# Side-chain replacements in a nanobody directed at an Alteromonas TonB domain protein

A glutamate ends the target chain, placing an acidic side chain at the C-terminal edge of a site otherwise built from strands, loops and part of a helix. The target is a TonB C-terminal domain-containing protein from Alteromonas, and the binder is a nanobody. All structures and binding effects described here come from computation, not experiment.

Target sequence: MKYAFLASVFTLLSFNVHAVDVFGAVEITHLSPEKAERIWEREKQVMPRSPKAMAMKSVRGCSVFKFDVTEEGKVKNLELVSSLPEAKHFKPVKKLIKGWDWKVIEGKAKANEQKLVRLDFCMNRESSESVEAQCKAQTQLACE

Starting nanobody: EVQLVESGGGLVQAGGSLRLSCVASGIILKNAALAWYRQPPGNERDWVATIYRSVTLYADSVKGRFTVSRDNAKNTLYLQMNSLEPEDTATYYCWDNRNNIWGQGTLVTVSS

Structure prediction before any mutation:
């Protein structure tokens, strides 16, 4: 009787794990007015997310916008005034800003207020905690 | 150790001009948003002007009369005030957004 033993070759498959992009919440920096002098604040304090078109293209960096909040609480004269990288990457941010609802701050009288606001967009392939720290540090850098 | 110091205030007749300066020490103003505020006697503080890089913003009451500027080499913020009116009488303060600090103010008195 001949017994044939098939030796099983154990092949270790190497899986290449692609790092997953982790996007941080958008960091908002109020450059003007000074905090105590503000008339208008966002009605909902929900942290913004990167616009879908920007997230799909892995856009990161910063943008600075100027705009009015009118006596009626409406955004007017919205303009991108600086960015890093180029301005074309931050066009979707205008719709994000125009989508904000505004509320007069308690104790303030309604009036037109000119705002200068910086938005920072960060991503890495590490963690939510890492990308948050990165974005807070990024706000200290020039945005141009 | 970080300080903003305003100067250039004084007494001026209506229609006159003044130039205010705000000198920073212990910090670099280059990348900051910088502003002028004023507090009229017995009233609340009002925003006057903001500069960030090449962008300038003005309160409606001063548009066309006041010009904010900065000299990064001198670490100095300026406010050129022309066609002064008695309603411009106030203590003028500079503010640095980056460090959230104020100067001590300079008094401007516009006589009629």

Numbering is sequential along each chain and follows no antibody scheme. In the starting model, the binder's CDR2 lies against target L31, S32, V64, K66, V81, Q114 and L116, with its R53 forming a salt bridge to the terminal E144. Binder framework residues Y37, R45 and W102, together with W95 of CDR3, cover target E34 and E37. Every replacement is in the binder, and each variant is built on and compared with the incumbent, the best design so far.

## L57V/Y58I

With L57V/Y58I, predicted binding is much weaker. In the starting CDR2, L57 rests against target K66 and Q114, and the backbone of Y58 hydrogen-bonds to Q114. The variant has no reliable placement on the target. Valine shortens the reach of position 57, and two adjacent β-branched residues may disturb the backbone that meets Q114, but their effects cannot be separated. The starting design remains the incumbent.

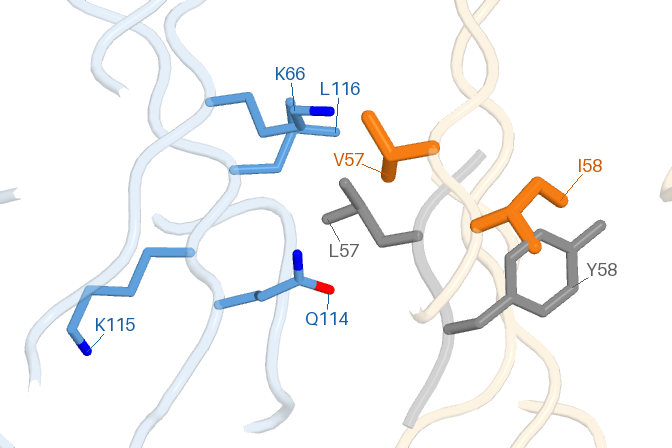
L57V/Y58I beside target K66, Q114, K115 and L116, with old side chains in gray, new ones in orange and target residues in blue. Dashes in these pictures mark polar contacts in a single prediction; only those that persist from model to model count as bonds in the text.

## A32G/V55T

The modelled interface improves with A32G/V55T. Position 32 in CDR1 has no consistent contact with the target as either alanine or glycine. In CDR2, T55 lies against target V81 just as the valine does. Threonine keeps the branched shape while adding a hydroxyl, which may suit a partly exposed position, and glycine may let CDR1 relax. The contacts do not reveal which matters. Both replacements enter the incumbent.

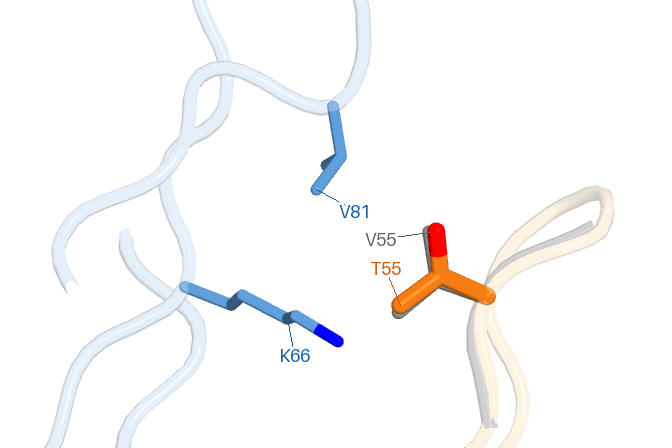
V55T with target K66 and V81.

## N31R/N97R

N31R/N97R leaves predicted binding essentially unchanged. In CDR1, N31 grazes target A142, and the arginine only brushes A142 and E144. In CDR3, R97 preserves the asparagine's hydrogen bond to the backbone of target H30 and its contact with L31, while adding a salt bridge to E34.

Binder W47 also gains contacts with target S32, P33 and E37. However, binder A33, Y37 and R45 lose their packing against target L31, E34 and E37, respectively. These gains and losses appear to cancel, and the incumbent is retained.

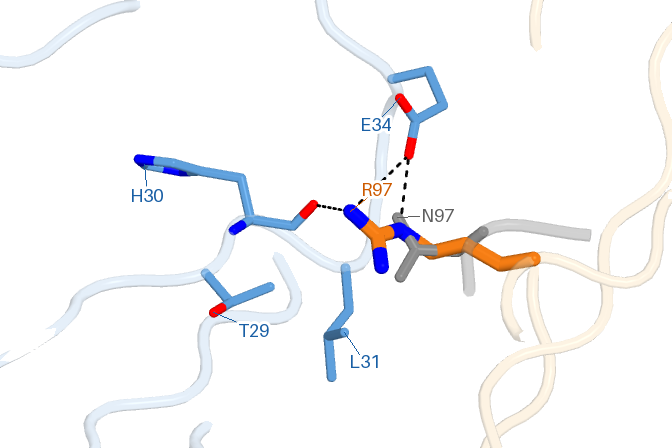
N97R with target T29, H30, L31 and E34.

## L57S/N97M

The modelled interface deteriorates sharply with L57S/N97M. In the incumbent, L57 makes only glancing contact with target Q114 and K115, while N97 sits on L31 and hydrogen-bonds to the H30 backbone. No dependable arrangement of the complex emerges for the variant. Serine removes most of the nonpolar surface at 57, and methionine lacks the hydrogen-bond donor that both asparagine and arginine offer at 97. Either could contribute, and neither is kept.

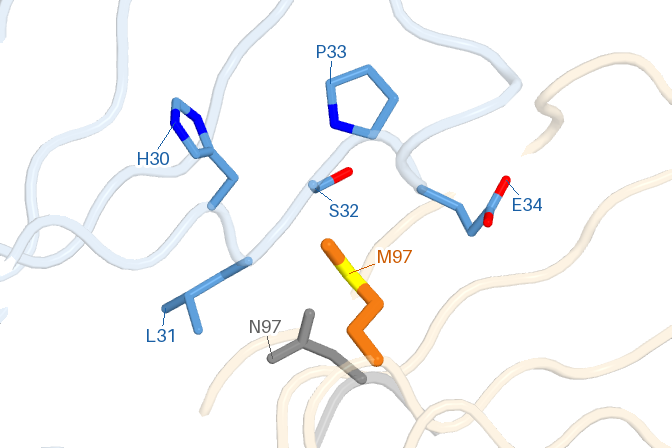
N97M near target H30, L31, S32, P33 and E34, with the variant superposed on the earlier design's pose.

## A33L/R53Q

For A33L/R53Q, predicted binding is far weaker. Leucine at CDR1 position 33 touches target L31, as alanine does. In CDR2, glutamine gives up the salt bridge from R53 to target E144, instead lying along A142, C143 and E144 and hydrogen-bonding to the C143 backbone.

Binder Y52, S54 and L57 find new contacts with target R118, E144 and L116, respectively, but binder R45, W47 and T50 lose packing against target E37, Q114 and S32. This pattern suggests a shifted binder, perhaps because of the lost charge pair, the bulkier leucine or both. The pair is discarded.

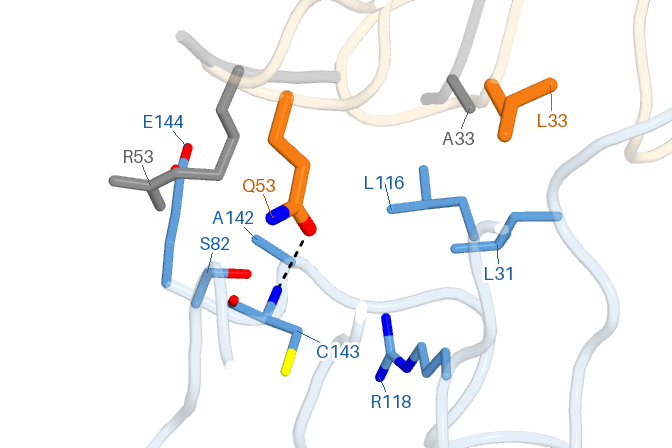
R53Q and A33L among target L31, S82, L116, R118, A142, C143 and E144.

## Y52F/T55R

Y52F/T55R causes a large deterioration in the modelled interface. In the incumbent's CDR2, Y52 lies in a hydrophobic patch formed by target L31, V64 and L116, and T55 meets V81. The variant cannot be positioned with confidence. Phenylalanine keeps the ring but loses the hydroxyl, while arginine brings a long, positive side chain near target K66. Crowding or repulsion at 55 is plausible, although a need for the tyrosine hydroxyl is also possible. The incumbent stands.

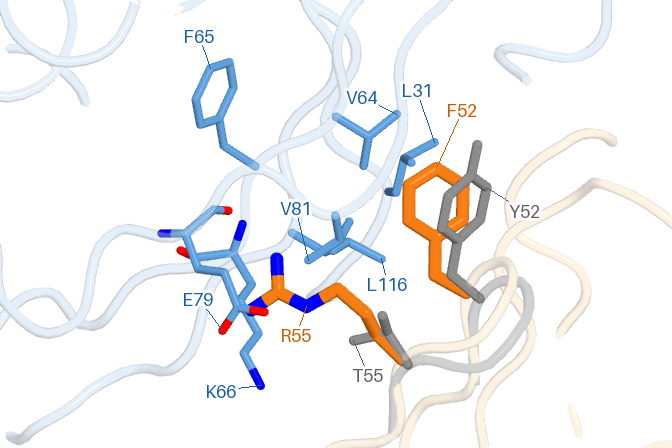
Y52F/T55R overlaid on the earlier design's pose, with target L31, V64, F65, K66, E79, V81 and L116.

## L57E/R98N

Predicted binding is markedly weaker with L57E/R98N. The replacements remove the leucine that skims target Q114 and K115 and the CDR3 arginine that hydrogen-bonds to the backbone of target Q140. The variant's placement is too uncertain to assign new contacts. Glutamate might seem suited to nearby target K66 and K115, but any such attraction fails to rescue this pair. Asparagine may also be too short to reach Q140. Neither replacement is carried forward.

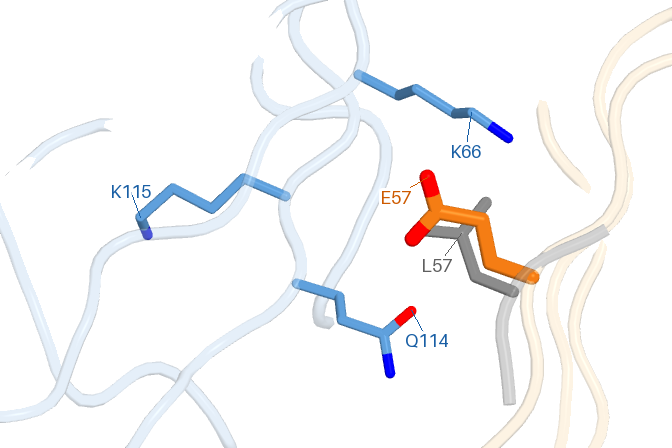
L57E beside target K66, Q114 and K115.

## T50Y/N97E

With T50Y/N97E, the modelled interface deteriorates severely. T50 in CDR2 normally nestles against target S32 and hydrogen-bonds to it, and N97 engages neighboring H30 and L31. The variant yields no trustworthy model of the complex. A tyrosine ring may not fit the space that threonine occupies, and glutamate at 97 would put negative charge near target E34. Both could upset recognition of the same stretch of target, and the incumbent is unchanged.

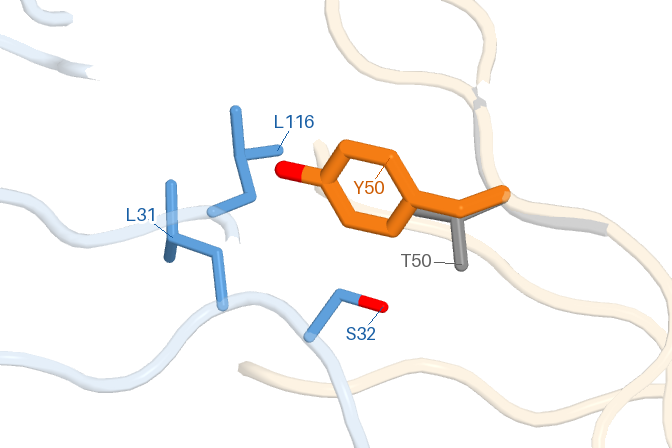
T50Y with target L31, S32 and L116, shown with the variant aligned to the earlier design's pose.

## K30G

Predicted binding is stronger with K30G. Neither lysine nor glycine at this CDR1 position makes a lasting contact with the target, but binder Y52 gains packing against target S82. The benefit is therefore probably indirect: glycine permits backbone conformations that lysine disfavors, which may help the neighboring CDR2 settle. G30 joins G32 and T55 in the incumbent.

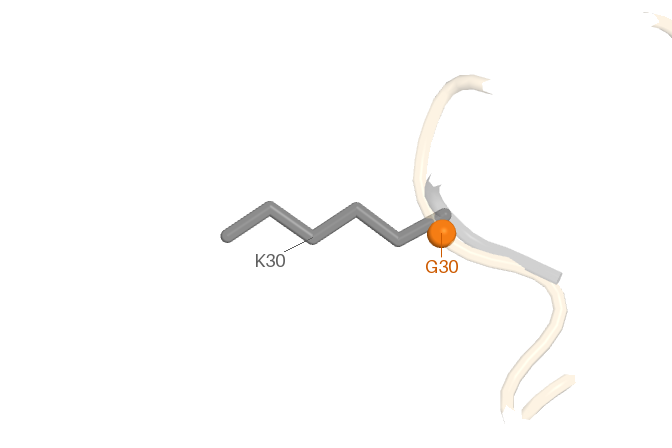
K30G, with no target residue close enough to be drawn.

## Y52P/Y58S

Y52P/Y58S makes predicted binding much weaker. In the current incumbent, Y52 contacts target L31, V64, V81, S82 and L116 and hydrogen-bonds to both S82 and the C143 backbone. Y58 retains its backbone hydrogen bond to target Q114. No convincing bound position is found for the variant. Proline can neither fill the tyrosine's space nor supply its hydroxyl, and it may distort CDR2, though serine at 58 could share the responsibility. Both tyrosines stay.

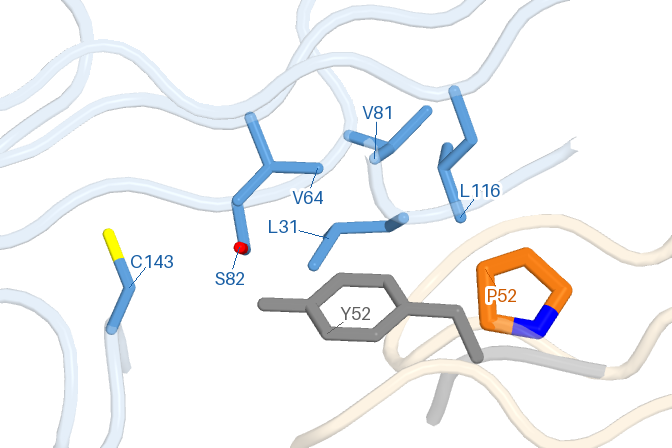
Y52P among target L31, V64, V81, S82, L116 and C143, with the variant placed on the earlier design's pose.

## Y52S/Y58R

The modelled interface deteriorates greatly with Y52S/Y58R. The same CDR2 contacts are at stake, and again the complex has no well-defined geometry. Serine retains a hydroxyl at 52, but without the ring it probably cannot cover the hydrophobic patch or reach target S82 and C143. Arginine at 58 can in principle preserve a backbone hydrogen bond, although its charge may be unwelcome near target K115. The variant is dropped.

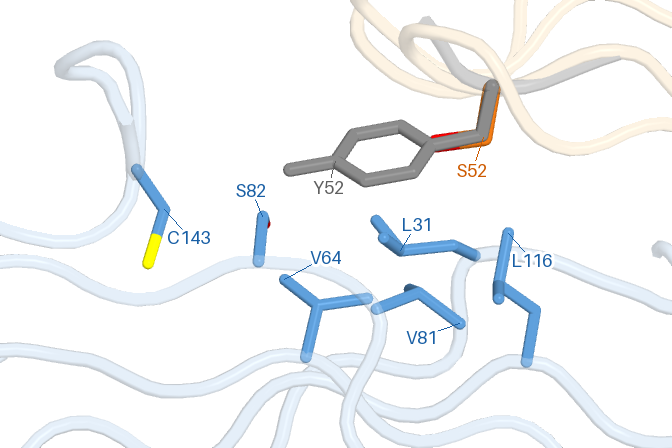
Y52S superimposed on the earlier design's pose, alongside target L31, V64, V81, S82, L116 and C143.

## A33V

Predicted binding is weaker with A33V. Valine touches target L31, as alanine does, without acquiring another partner. Binder W47 moves from target Q114 to P33, and binder T55 picks up K66 and V81. Meanwhile, binder Y52 loses target L31, and N97 loses its hydrogen bond to the H30 backbone. The added bulk seems to rearrange the neighboring contacts without sufficient compensation in this background. The incumbent keeps alanine.

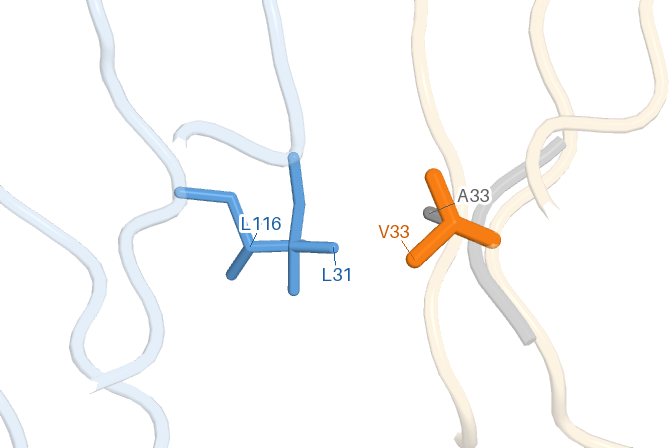
A33V with target L31 and L116.

## R53Y/L57T

R53Y/L57T leads to far weaker predicted binding. In the incumbent, R53 hydrogen-bonds to the backbone of target V81, lies against S82 and pairs with E144. Tyrosine instead rests on A142 and E144 and hydrogen-bonds to the A142 backbone. Threonine at 57 exchanges light contacts with target Q114 and K115 for packing on K66.

Binder Y52 leaves target V81 and S82 and bonds to R118, while binder S54 bonds to E144 and T55 touches V81. The new bonds from Y52 and S54 also appear with A33L/R53Q, suggesting that R53 helps hold CDR2 in register, although neither variant isolates it. The pair is not adopted.

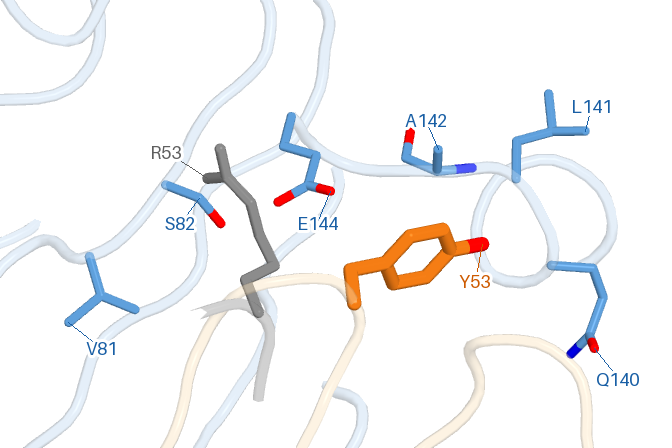
R53Y near target V81, S82, Q140, L141, A142 and E144.

## N100R

The modelled interface deteriorates with N100R. This CDR3 position has no stable target contact with either side chain, so the added positive charge finds no partner. The contacts offer no explanation for the decline, and the incumbent retains asparagine.

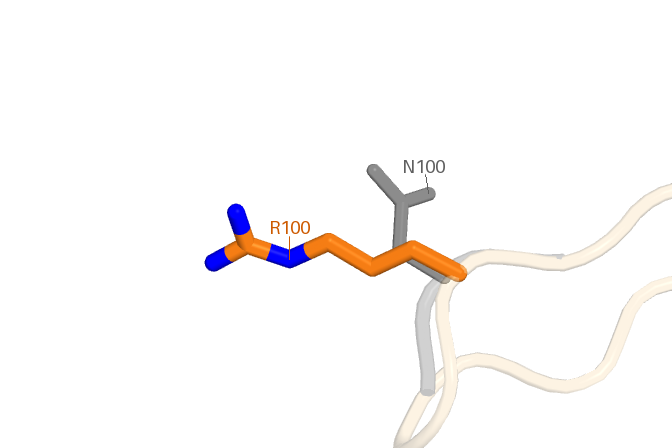
N100R, with no target residue near enough to appear.

## A33V/N100R

With A33V/N100R, predicted binding is stronger, even though each replacement alone is unfavorable in the same incumbent. V33 now reaches target L116 as well as L31, and R100 forms a salt bridge with target E34. Neither of these new contacts occurs in the single variants.

Binder W47 hydrogen-bonds to target S32 and packs against P33, and T55 meets K66. In exchange, binder Y52 and N97 release target L31, and N97 loses the H30 backbone. A reasonable inference is that valine favors a slightly different seating of the nanobody, which pays off when arginine can secure it at E34. Both replacements pass into the incumbent.

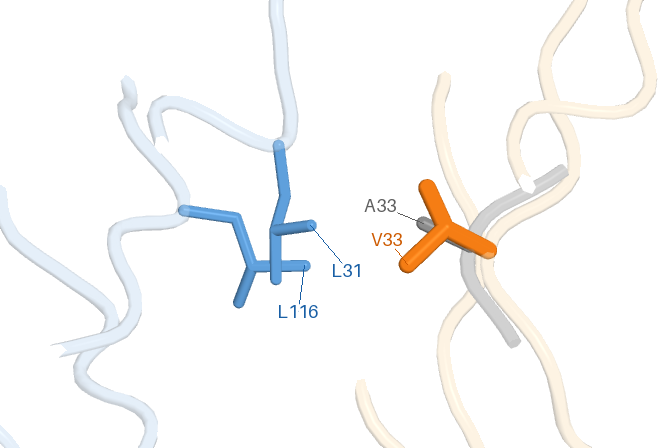
A33V beside target L31 and L116.

## L57Q

L57Q weakens predicted binding. In the incumbent, L57 now packs against target K66, Q114, K115 and L116. Glutamine keeps the Q114 contact and adds a hydrogen bond to the K115 backbone, but loses the remaining packing. Binder N97 and W102 gain contacts with target L31 and E34, whereas W47 loses S32 and P33, and the T56 backbone loses its bond to K66.

Leucine's branched, nonpolar end appears better suited to target L116 and the aliphatic stems of the neighboring side chains. This reading is consistent with the paired variants carrying valine, serine, glutamate or threonine here. L57 is retained.

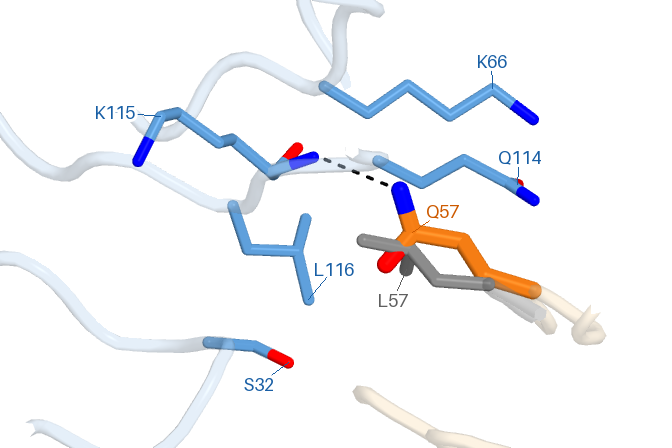
L57Q with target S32, K66, Q114, K115 and L116.

## The final design and the preferences of the site

The best design overall carries K30G/A32G/A33V/V55T/N100R. Its predicted binding is much stronger than that of the starting nanobody, and its interface is modelled with confidence.

Final nanobody: EVQLVESGGGLVQAGGSLRLSCVASGIILGNGVLAWYRQPPGNERDWVATIYRSTTLYADSVKGRFTVSRDNAKNTLYLQMNSLEPEDTATYYCWDNRNRIWGQGTLVTVSS

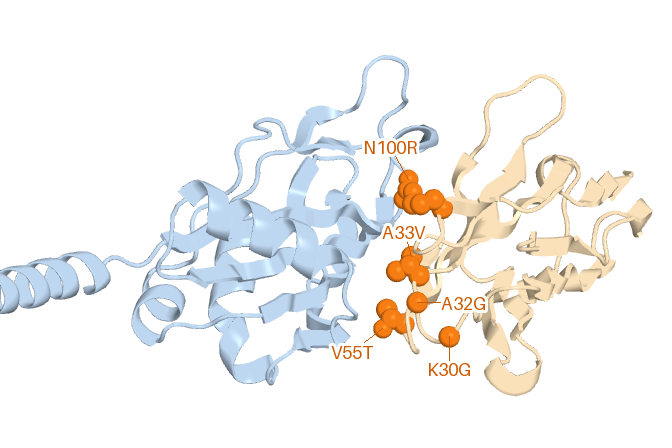
The whole final complex, with the target in pale blue, the binder in pale orange and side chains that differ from the start as orange spheres.

The predictions favor a CDR2 that combines hydrophobic packing with well-placed polar groups. Binder Y52 provides a ring for target V64, V81 and L116 and hydrogen bonds to S82 and C143. R53 supplies a long, positive side chain for the terminal E144, and L57 fills the nonpolar space between target K66 and Q114 through L116. Compact threonines at 50 and 55 suit target S32 and the K66/V81 surface, while the backbones of binder T56 and Y58 bond to K66 and Q114. Of these positions, only 57 is tested alone, so the other preferences rest on contacts and paired replacements.

Across the site, the models favor aromatic, polar and basic groups around the target's acidic residues. Binder Y37, W95, N97 and R100 engage E34, R45 pairs with E37, and W47 covers adjacent S32 and P33. Valine at 33 and arginine at 100 are favored only together. Glycine is favored at 30, away from the target, and accompanies T55 favorably at 32.

The predictions argue against shorter or polar residues at 57, removal of the tyrosines at 52 and 58, and loss of the charge at 53. Bulky side chains at 50 or 55, and methionine or glutamate at 97, also occur only in unfavorable pairs. A new hydrogen bond or salt bridge appears worthwhile only when it outweighs the packing it displaces.